The target is an archaeal nicotinamidase/pyrazinamidase, an enzyme of the family that hydrolyzes nicotinamide to nicotinic acid. The site lay across two helical segments of its surface and the loops beside them. Every structure and every effect on binding described here was computed, and none was measured.

Target sequence: MKKVLIVVDMINDFVTGKFGSERARNIVPNVCALVTKARKHGVPVIFLCDAHNATDRELGIWGEHAMKGSKGSEIIPELKPEKNDIVIEKQWYSAFVDTQLPEILTQMNVDTLIFTGVSTDICVQNNVASAYFSGYNTIVPRDCTASIDEESYEYSLKYMKNIFGTEISSSDRVF

Starting binder sequence: MTAEEAFDFFMQAAREEMRSQLRYLERKGQEPSELSRQYFDRIREAAIRYFLRYAERNGMDPDLDELLRQQ

Predicted complex (target, then binder):
Amino acid sequence: MKKVLIVVDMINDFVTGKFGSERARNIVPNVCALVTKARKHGVPVIFLCDAHNATDRELGIWGEHAMKGSKGSEIIPELKPEKNDIVIEKQWYSAFVDTQLPEILTQMNVDTLIFTGVSTDICVQNNVASAYFSGYNTIVPRDCTASIDEESYEYSLKYMKNIFGTEISSSDRVF
Amino acid sequence: MTAEEAFDFFMQAAREEMRSQLRYLERKGQEPSELSRQYFDRIREAAIRYFLRYAERNGMDPDLDELLRQQ
Repeated sequence: MKKVLIVVDMINDFVTGKFGSERARNIVPNVCALVTKARKHGVPVIFLCDAHNATDRELGIWGEHAMKGSKGSEIIPELKPEKNDIVIEKQWYSAFVDTQLPEILTQMNVDTLIFTGVSTDICVQNNVASAYFSGYNTIVPRDCTASIDEESYEYSLKYMKNIFGTEISSSDRVF
Repeated sequence: MTAEEAFDFFMQAAREEMRSQLRYLERKGQEPSELSRQYFDRIREAAIRYFLRYAERNGMDPDLDELLRQQ
């Protein structure tokens, strides 16, 4: 099985900024450790980052956040990308929409996507759905993802397991 | 749902995913490439796999070759 680690929206606005939360901050050490481990095992790392334009439809729901070129859309310092990591800006919950992600994944010839980051029930879940419809195996290490509250977090994990066949795992069992 | 109806459901979902990527390529002024074809093949193969799983779970014995010819 050829794997890739995907880090969803670990950007300033979703961790410490406008939409930040203690739950998001609490997963940071786990995500950092998993990214480090992925690199040691030769597993590629892709960062997905909200980067909105003023006309993006999502802003009608959430208001201004993670604007392209702003500090808010930058990856948090603890997860600074390294030379071989891939960074993809996205304007939709799923980076499979209107980005180069499908082509990059195809070029990598991977079959399994490991999803981490925030929010479990929004961007993580929507990327998992896209991966499922694109025929990828999906894994979510539950200690590397967070939602704004426990109910949304638990519901989303159950949904992905039951509806998409996602393997709900932990960071210590991924590699 | 009949086997034919279930098959059509999964294949239509696959076509929608392919259309999404085709719209992206059109916006970029690009023609579908070999990478595009490999991605579309992945989507198509997944849809067939998901249909066969549904059919097995429901005690169906579909003629896949016939269903594919009716595309």

One part of the site ran from target Phe96 to Val110, and the other from Ser130 to Tyr136. The 71-residue binder faced them with two helices. Each trial made one or more replacements in the template, the best design up to that point, and was judged against it.

## Trial 1: positions 17 and 35

Glu17Leu and Leu35Thr together were predicted to stabilize the complex, and both entered the template. In the binder's first helix, Leu17 lay against target Phe133 as the glutamate had, offering the ring a nonpolar partner. In the second helix, Thr35 kept the leucine's contacts with target Thr106 and Gln107 and added Glu103. A small polar residue plausibly suited that polar patch, but either replacement could have supplied the gain.

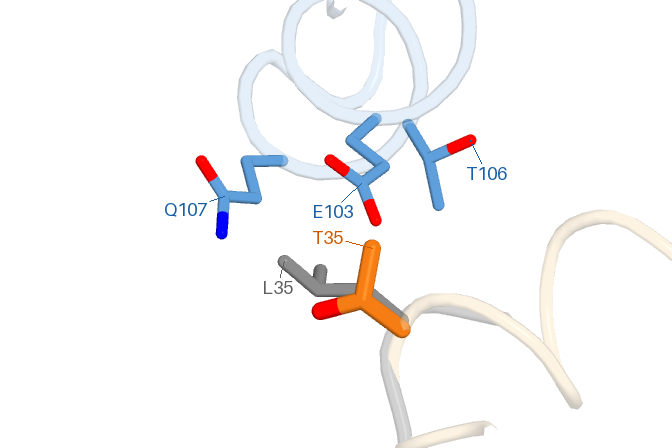
Leu35Thr beside target Glu103, Thr106 and Gln107, with the old side chain in gray, the new one in orange and target residues in blue. Dashes in these pictures mark polar contacts in a single prediction; some don't hold up in repeat predictions, and the text doesn't count them.

## Trial 2: positions 17 and 42

Leu17Ile with Arg42Lys was predicted to destabilize the complex greatly, leaving no reliable binding pose. In the template, Arg42 in the second helix hydrogen-bonded to the backbone of target Val110 and Gly135 and rested against Ser134 and Tyr136. Lysine keeps the charge but lacks the broad guanidinium group that can bridge separate carbonyls. Isoleucine, which branches close to the backbone, may also have fitted target Phe133 poorly.

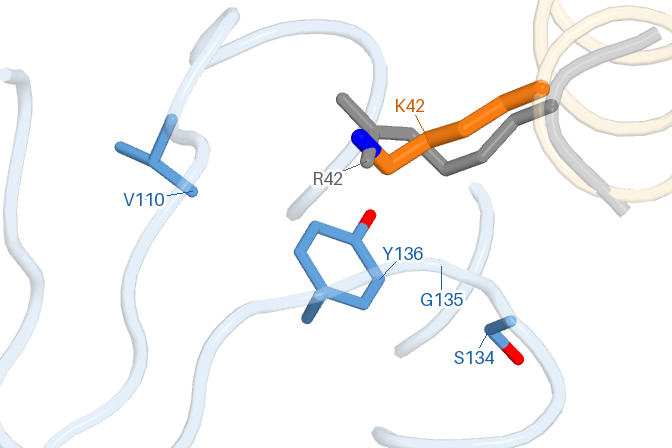
Arg42Lys with target Val110, Ser134, Gly135 and Tyr136.

## Trial 3: position 38

Gln38Arg was predicted to stabilize the complex and was carried forward. The glutamine, in the second helix, had only grazed target Thr106. Arginine lay against that residue and formed hydrogen bonds to its backbone and to target Asn109. Its greater reach and additional donors probably accounted for the gain.

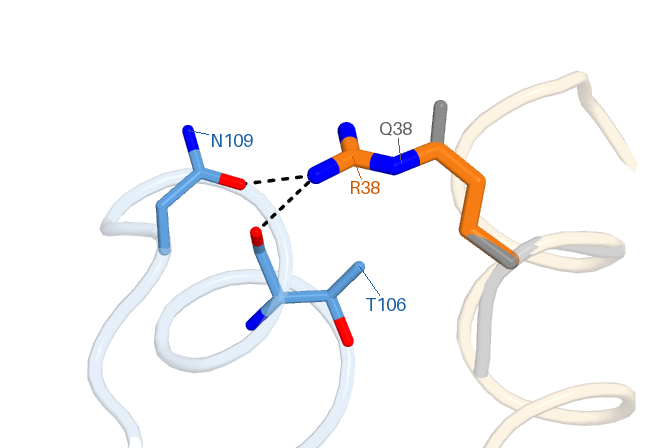
Gln38Arg with target Thr106 and Asn109.

## Trial 4: positions 42 and 43

Combining Arg42Leu with Ile43Trp brought a large predicted destabilization, and no dependable pose emerged. A leucine side chain cannot make the arginine's hydrogen bonds to the target backbone. Ile43 had only brushed target Phe133 and Ser134, and a bulky indole there may have added crowding.

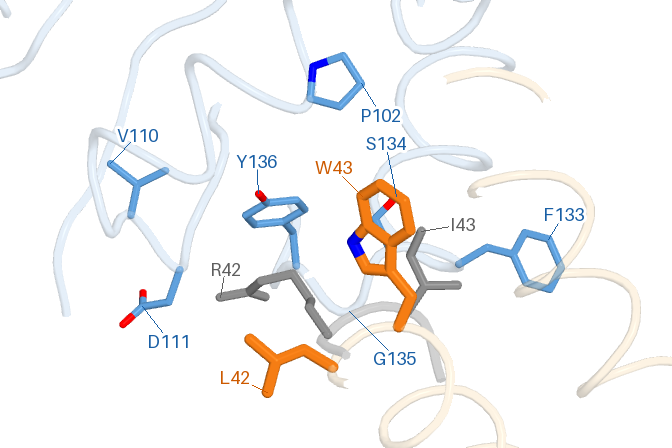
Arg42Leu and Ile43Trp, laid onto the template's pose, near target Val110 and Phe133 through Tyr136.

## Trial 5: positions 13 and 35

Ala13Thr and Thr35Gln were predicted to destabilize the complex markedly. Thr13, in the first helix, still touched target Phe133, but binder Phe9 lost its contact with that ring. Gln35 retained target Thr106 and Gln107 while losing Glu103. The fit thus seemed to loosen on both sides of the site, although neither replacement could be blamed alone.

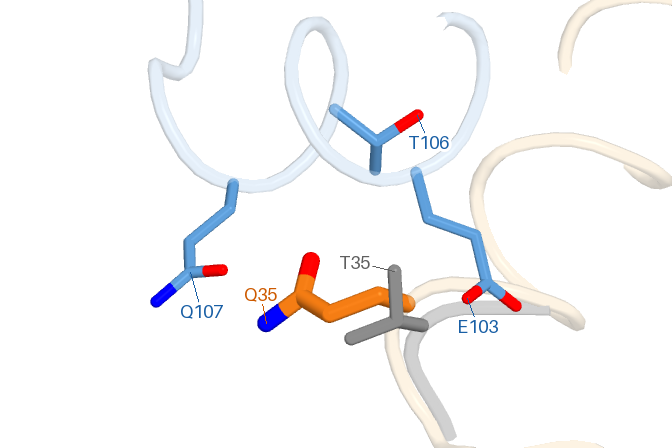
Thr35Gln with target Glu103, Thr106 and Gln107.

## Trial 6: positions 35, 43 and 50

The combination of Thr35Tyr, Ile43Val and Tyr50Glu was predicted to destabilize the complex. Tyr35 lost target Glu103, while Val43 and the unchanged Tyr39 settled against target Ser134. Glu50, in the second helix, still touched target Tyr132 and hydrogen-bonded to it, though no longer to its backbone. Elsewhere, binder Arg38 lost its hydrogen bonds and Arg42 lost its bond to target Val110, which probably outweighed the new packing.

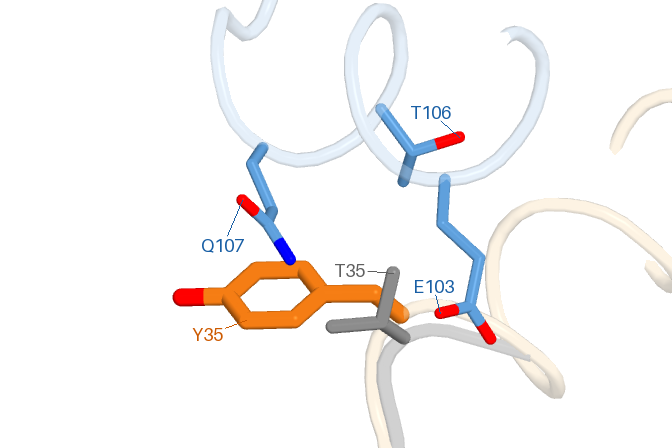
Thr35Tyr with target Glu103, Thr106 and Gln107.

## Trial 7: positions 13 and 46

With Ala13Leu and Ala46His, the complex was predicted to be far less stable, and the binder could not be placed reliably. Ala13 had touched target Phe133, and Ala46, in the second helix, had skimmed target Phe133, Ser134 and Gly135. Glycine allows a close approach to the backbone, so there may have been too little room for histidine, though Leu13 could also have contributed.

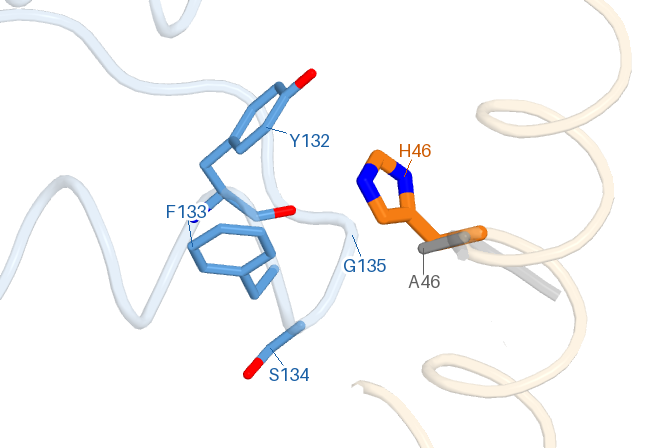
Ala46His with target Tyr132, Phe133, Ser134 and Gly135.

## Trial 8: positions 13 and 54

Ala13Gln with Tyr54Phe was predicted to stabilize the complex, and the pair joined the template. Gln13 kept the contact with target Phe133, perhaps covering more of the ring than alanine could, and binder Tyr39 gained packing against target Ser134. Neither residue at position 54, in the second helix, touched the target consistently, so any contribution there was presumably indirect.

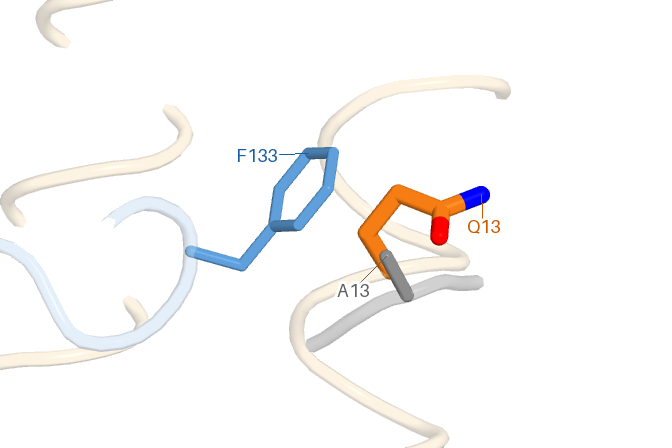
Ala13Gln with target Phe133.

## Trial 9: position 42

Arg42Val was predicted to destabilize the complex severely, and no credible pose remained. This replacement isolated the arginine's importance. Short, nonpolar valine could not reproduce the hydrogen bonds to the backbone of target Val110 and Gly135, and offered less surface to Ser134 and Tyr136. Loss of this anchor could also explain the earlier lysine and leucine results.

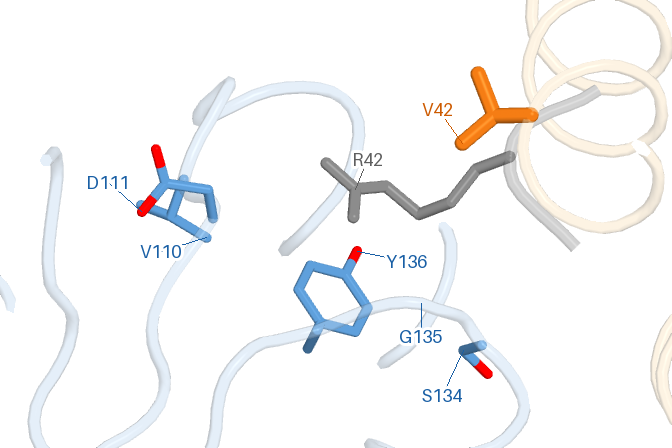
Arg42Val, laid onto the template's pose, near target Val110, Ser134, Gly135 and Tyr136.

## Trial 10: positions 21 and 30

Gln21Tyr and Gln30Arg left the predicted stability about the same, so the template was kept. Tyr21, in the first helix, extended the glutamine's contact with target Pro102 to Glu103. The loop residue at position 30, formerly without a steady partner, made a salt bridge to Glu103, and binder Arg27 gained a hydrogen bond to the backbone of target Asp98. The added contacts did not explain the lack of improvement, although exposed salt bridges often contribute little.

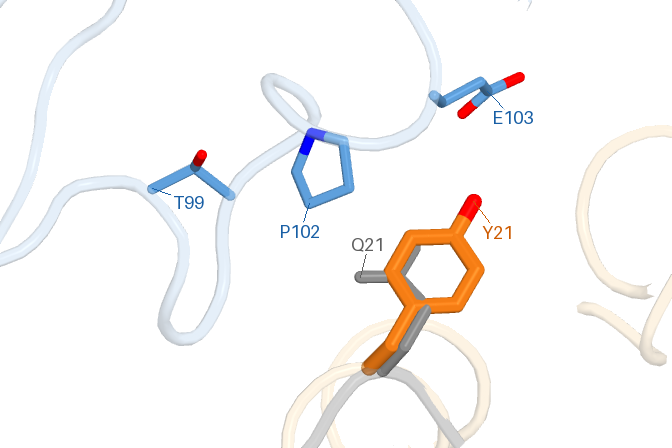
Gln21Tyr with target Thr99, Pro102 and Glu103.

## Trial 11: position 39

Tyr39Ser was predicted neither to stabilize nor to destabilize the complex appreciably, and was not retained. The tyrosine, in the second helix, had lain against target Pro102 and Ser134 and hydrogen-bonded to the latter. Serine touched target Thr106 instead. New hydrogen bonds from the first helix may have compensated: binder Ser20 and Arg27 reached the backbone of target Asp98, and Gln21 reached Glu103.

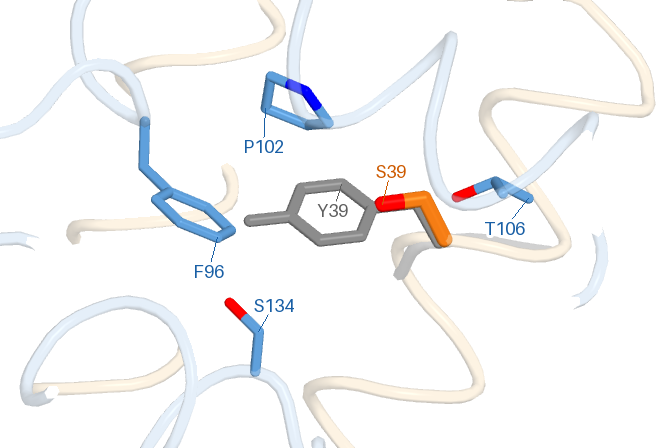
Tyr39Ser with target Phe96, Pro102, Thr106 and Ser134.

## Trial 12: positions 13, 20 and 42

A large destabilization was predicted for Gln13Glu, Ser20Tyr and Arg42Leu together, with no trustworthy pose. Glu13 brought a charge to a position facing target Phe133, and Tyr20 added bulk where serine had just reached target Phe96, Val97 and Asp98. Removing Arg42 might have been enough by itself, so little could be inferred about the other two.

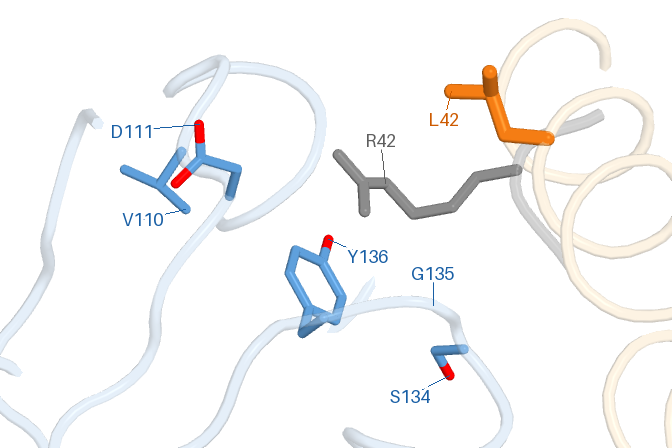
Arg42Leu, laid onto the template's pose, near target Val110, Ser134, Gly135 and Tyr136.

## Trial 13: positions 17 and 46

Leu17Val paired with Ala46Leu was predicted to destabilize the complex sharply, and the binding pose became uncertain. Valine has less reach toward target Phe133 than leucine, while Leu46 enlarged a side chain already close to target Phe133, Ser134 and Gly135. Either a gap at position 17 or crowding at position 46 could have been responsible.

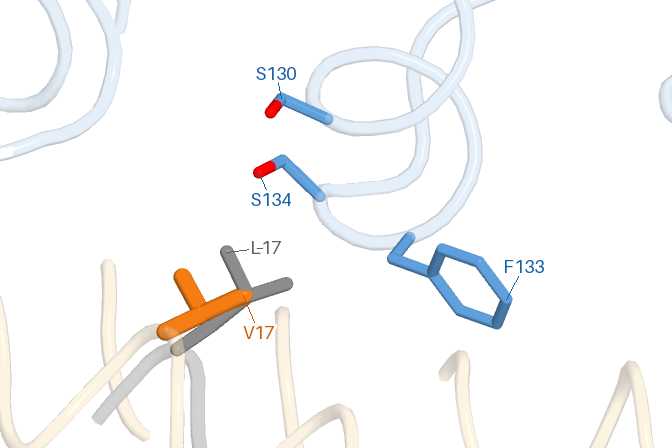
Leu17Val with target Ser130, Phe133 and Ser134.

## Trial 14: positions 27 and 43

Arg27Tyr and Ile43Ser gave a complex predicted to be much less stable. Arg27, in the first helix, had formed a salt bridge with target Asp98, whereas uncharged tyrosine found no lasting partner. Ser43 made only glancing contact with target Phe133 and Ser134, where isoleucine had packed against Ser134. Binder Leu17 gained contact with Ser134, but Tyr39 lost its packing there and Arg42 lost its bond to target Val110, suggesting a wider shift in the interface.

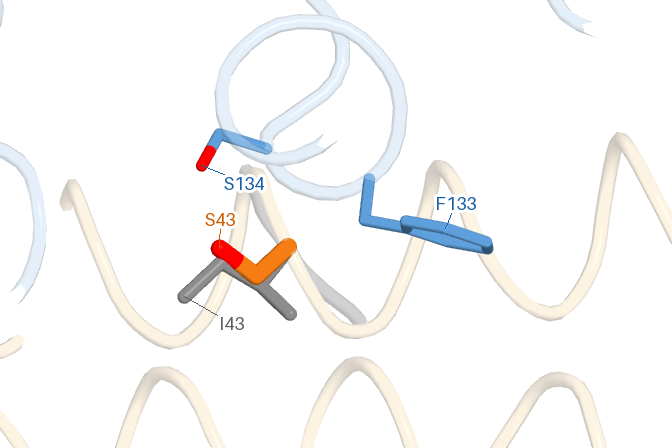
Ile43Ser with target Phe133 and Ser134.

## Trial 15: positions 39, 49 and 50

Tyr39Trp, Arg49Tyr and Tyr50Glu were together predicted to destabilize the complex greatly. Trp39 touched target Pro102 and Thr106 but gave up Ser134. Position 49 lost its faint contact with target Gly135, and Glu50 again bonded to target Tyr132 without engaging its backbone. Binder Ser20 gained a hydrogen bond to the backbone of target Asp98, but Arg42 lost its bond to Val110, a possible common cause with trials 6 and 14.

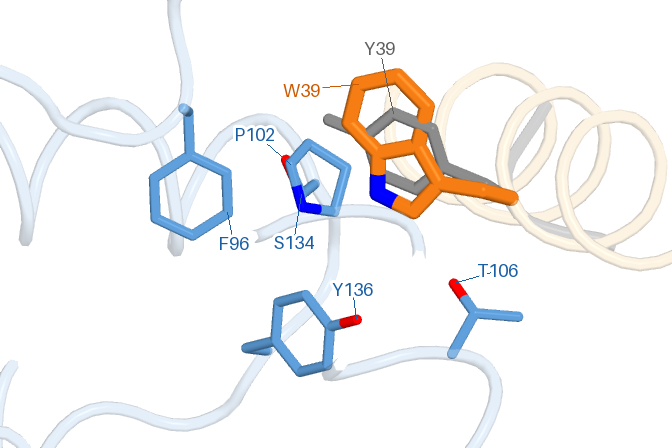
Tyr39Trp with target Phe96, Pro102, Thr106, Ser134 and Tyr136.

## Trial 16: positions 11, 21 and 40

Met11Ala, Gln21Tyr and Phe40Leu were predicted to stabilize the complex, and all three passed into the template. Tyr21 again spanned target Pro102 and Glu103, this time also hydrogen-bonding to Glu103. Positions 11 and 40 had no steady target contact before or after, but smaller side chains there may have adjusted how the binder's helices sat. Since Tyr21 had brought no gain alongside Arg30, it could not take sole credit.

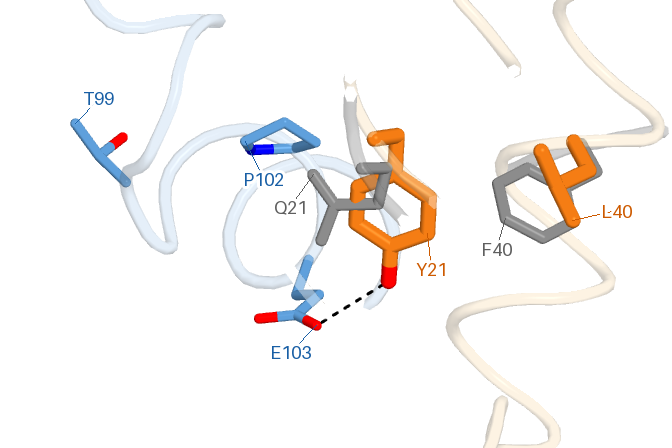
Gln21Tyr and Phe40Leu, shown with target Thr99, Pro102 and Glu103.

## Trial 17: position 39

On its own, Tyr39Trp was predicted to destabilize the complex strongly. Tryptophan still touched target Pro102 and Ser134 but lost the hydrogen bond to Ser134. Serine had given up that bond without a net penalty in an earlier template, so the indole's bulk or shape was the likelier problem.

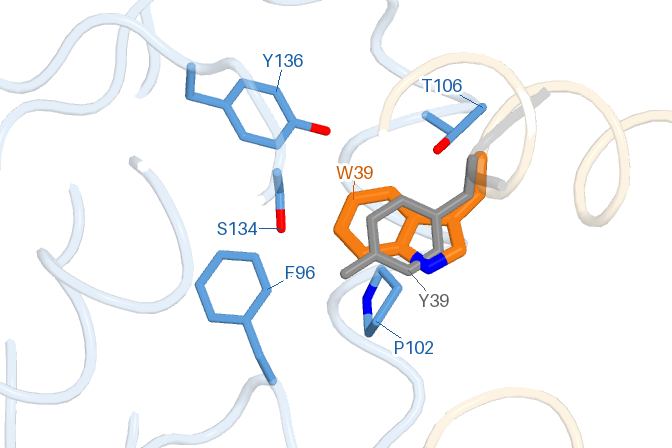
Tyr39Trp with target Phe96, Pro102, Thr106, Ser134 and Tyr136.

## What the target wants from a binder

The best design came from trial 16 and carried Met11Ala, Ala13Gln, Glu17Leu, Gln21Tyr, Leu35Thr, Gln38Arg, Phe40Leu and Tyr54Phe. Its interface was modelled with confidence, and the complex was predicted to be far more stable than the starting one.

Final binder sequence: MTAEEAFDFFAQQARELMRSYLRYLERKGQEPSETSRRYLDRIREAAIRYFLRFAERNGMDPDLDELLRQQ

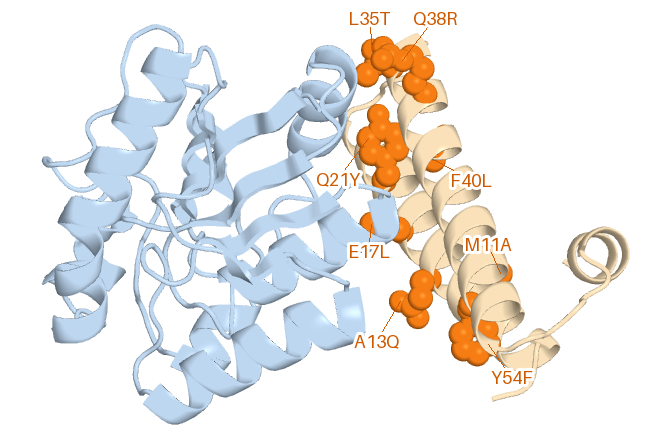
The whole final complex, with the target in pale blue, the binder in pale orange and side chains that differ from the start as orange spheres.

The predictions most clearly favored arginine at binder positions 42 and 38, the former bonding to the backbone of target Val110 and Gly135 and the latter to the Thr106 backbone and Asn109. They also supported, without isolating each residue, a cover of Phe9, Gln13 and Leu17 over target Phe133, tyrosine at 21 against Pro102 and Glu103, and a small polar threonine at 35. Binder Tyr24 and Arg27 held the Asp98 edge of the site through packing and a salt bridge, while Tyr39 bonded to target Ser134 and Tyr50 to the backbone of Tyr132.

The predictions argued most firmly against replacing Arg42 or putting tryptophan at 39, where serine was tolerated. Larger residues at 46, valine or isoleucine at 17, glutamate at 50 and loss of Arg27 were also disfavored, though only in combination with other replacements. Overall, the models favored polar side chains that reach the target's backbone and close packing around Phe133 without excess bulk.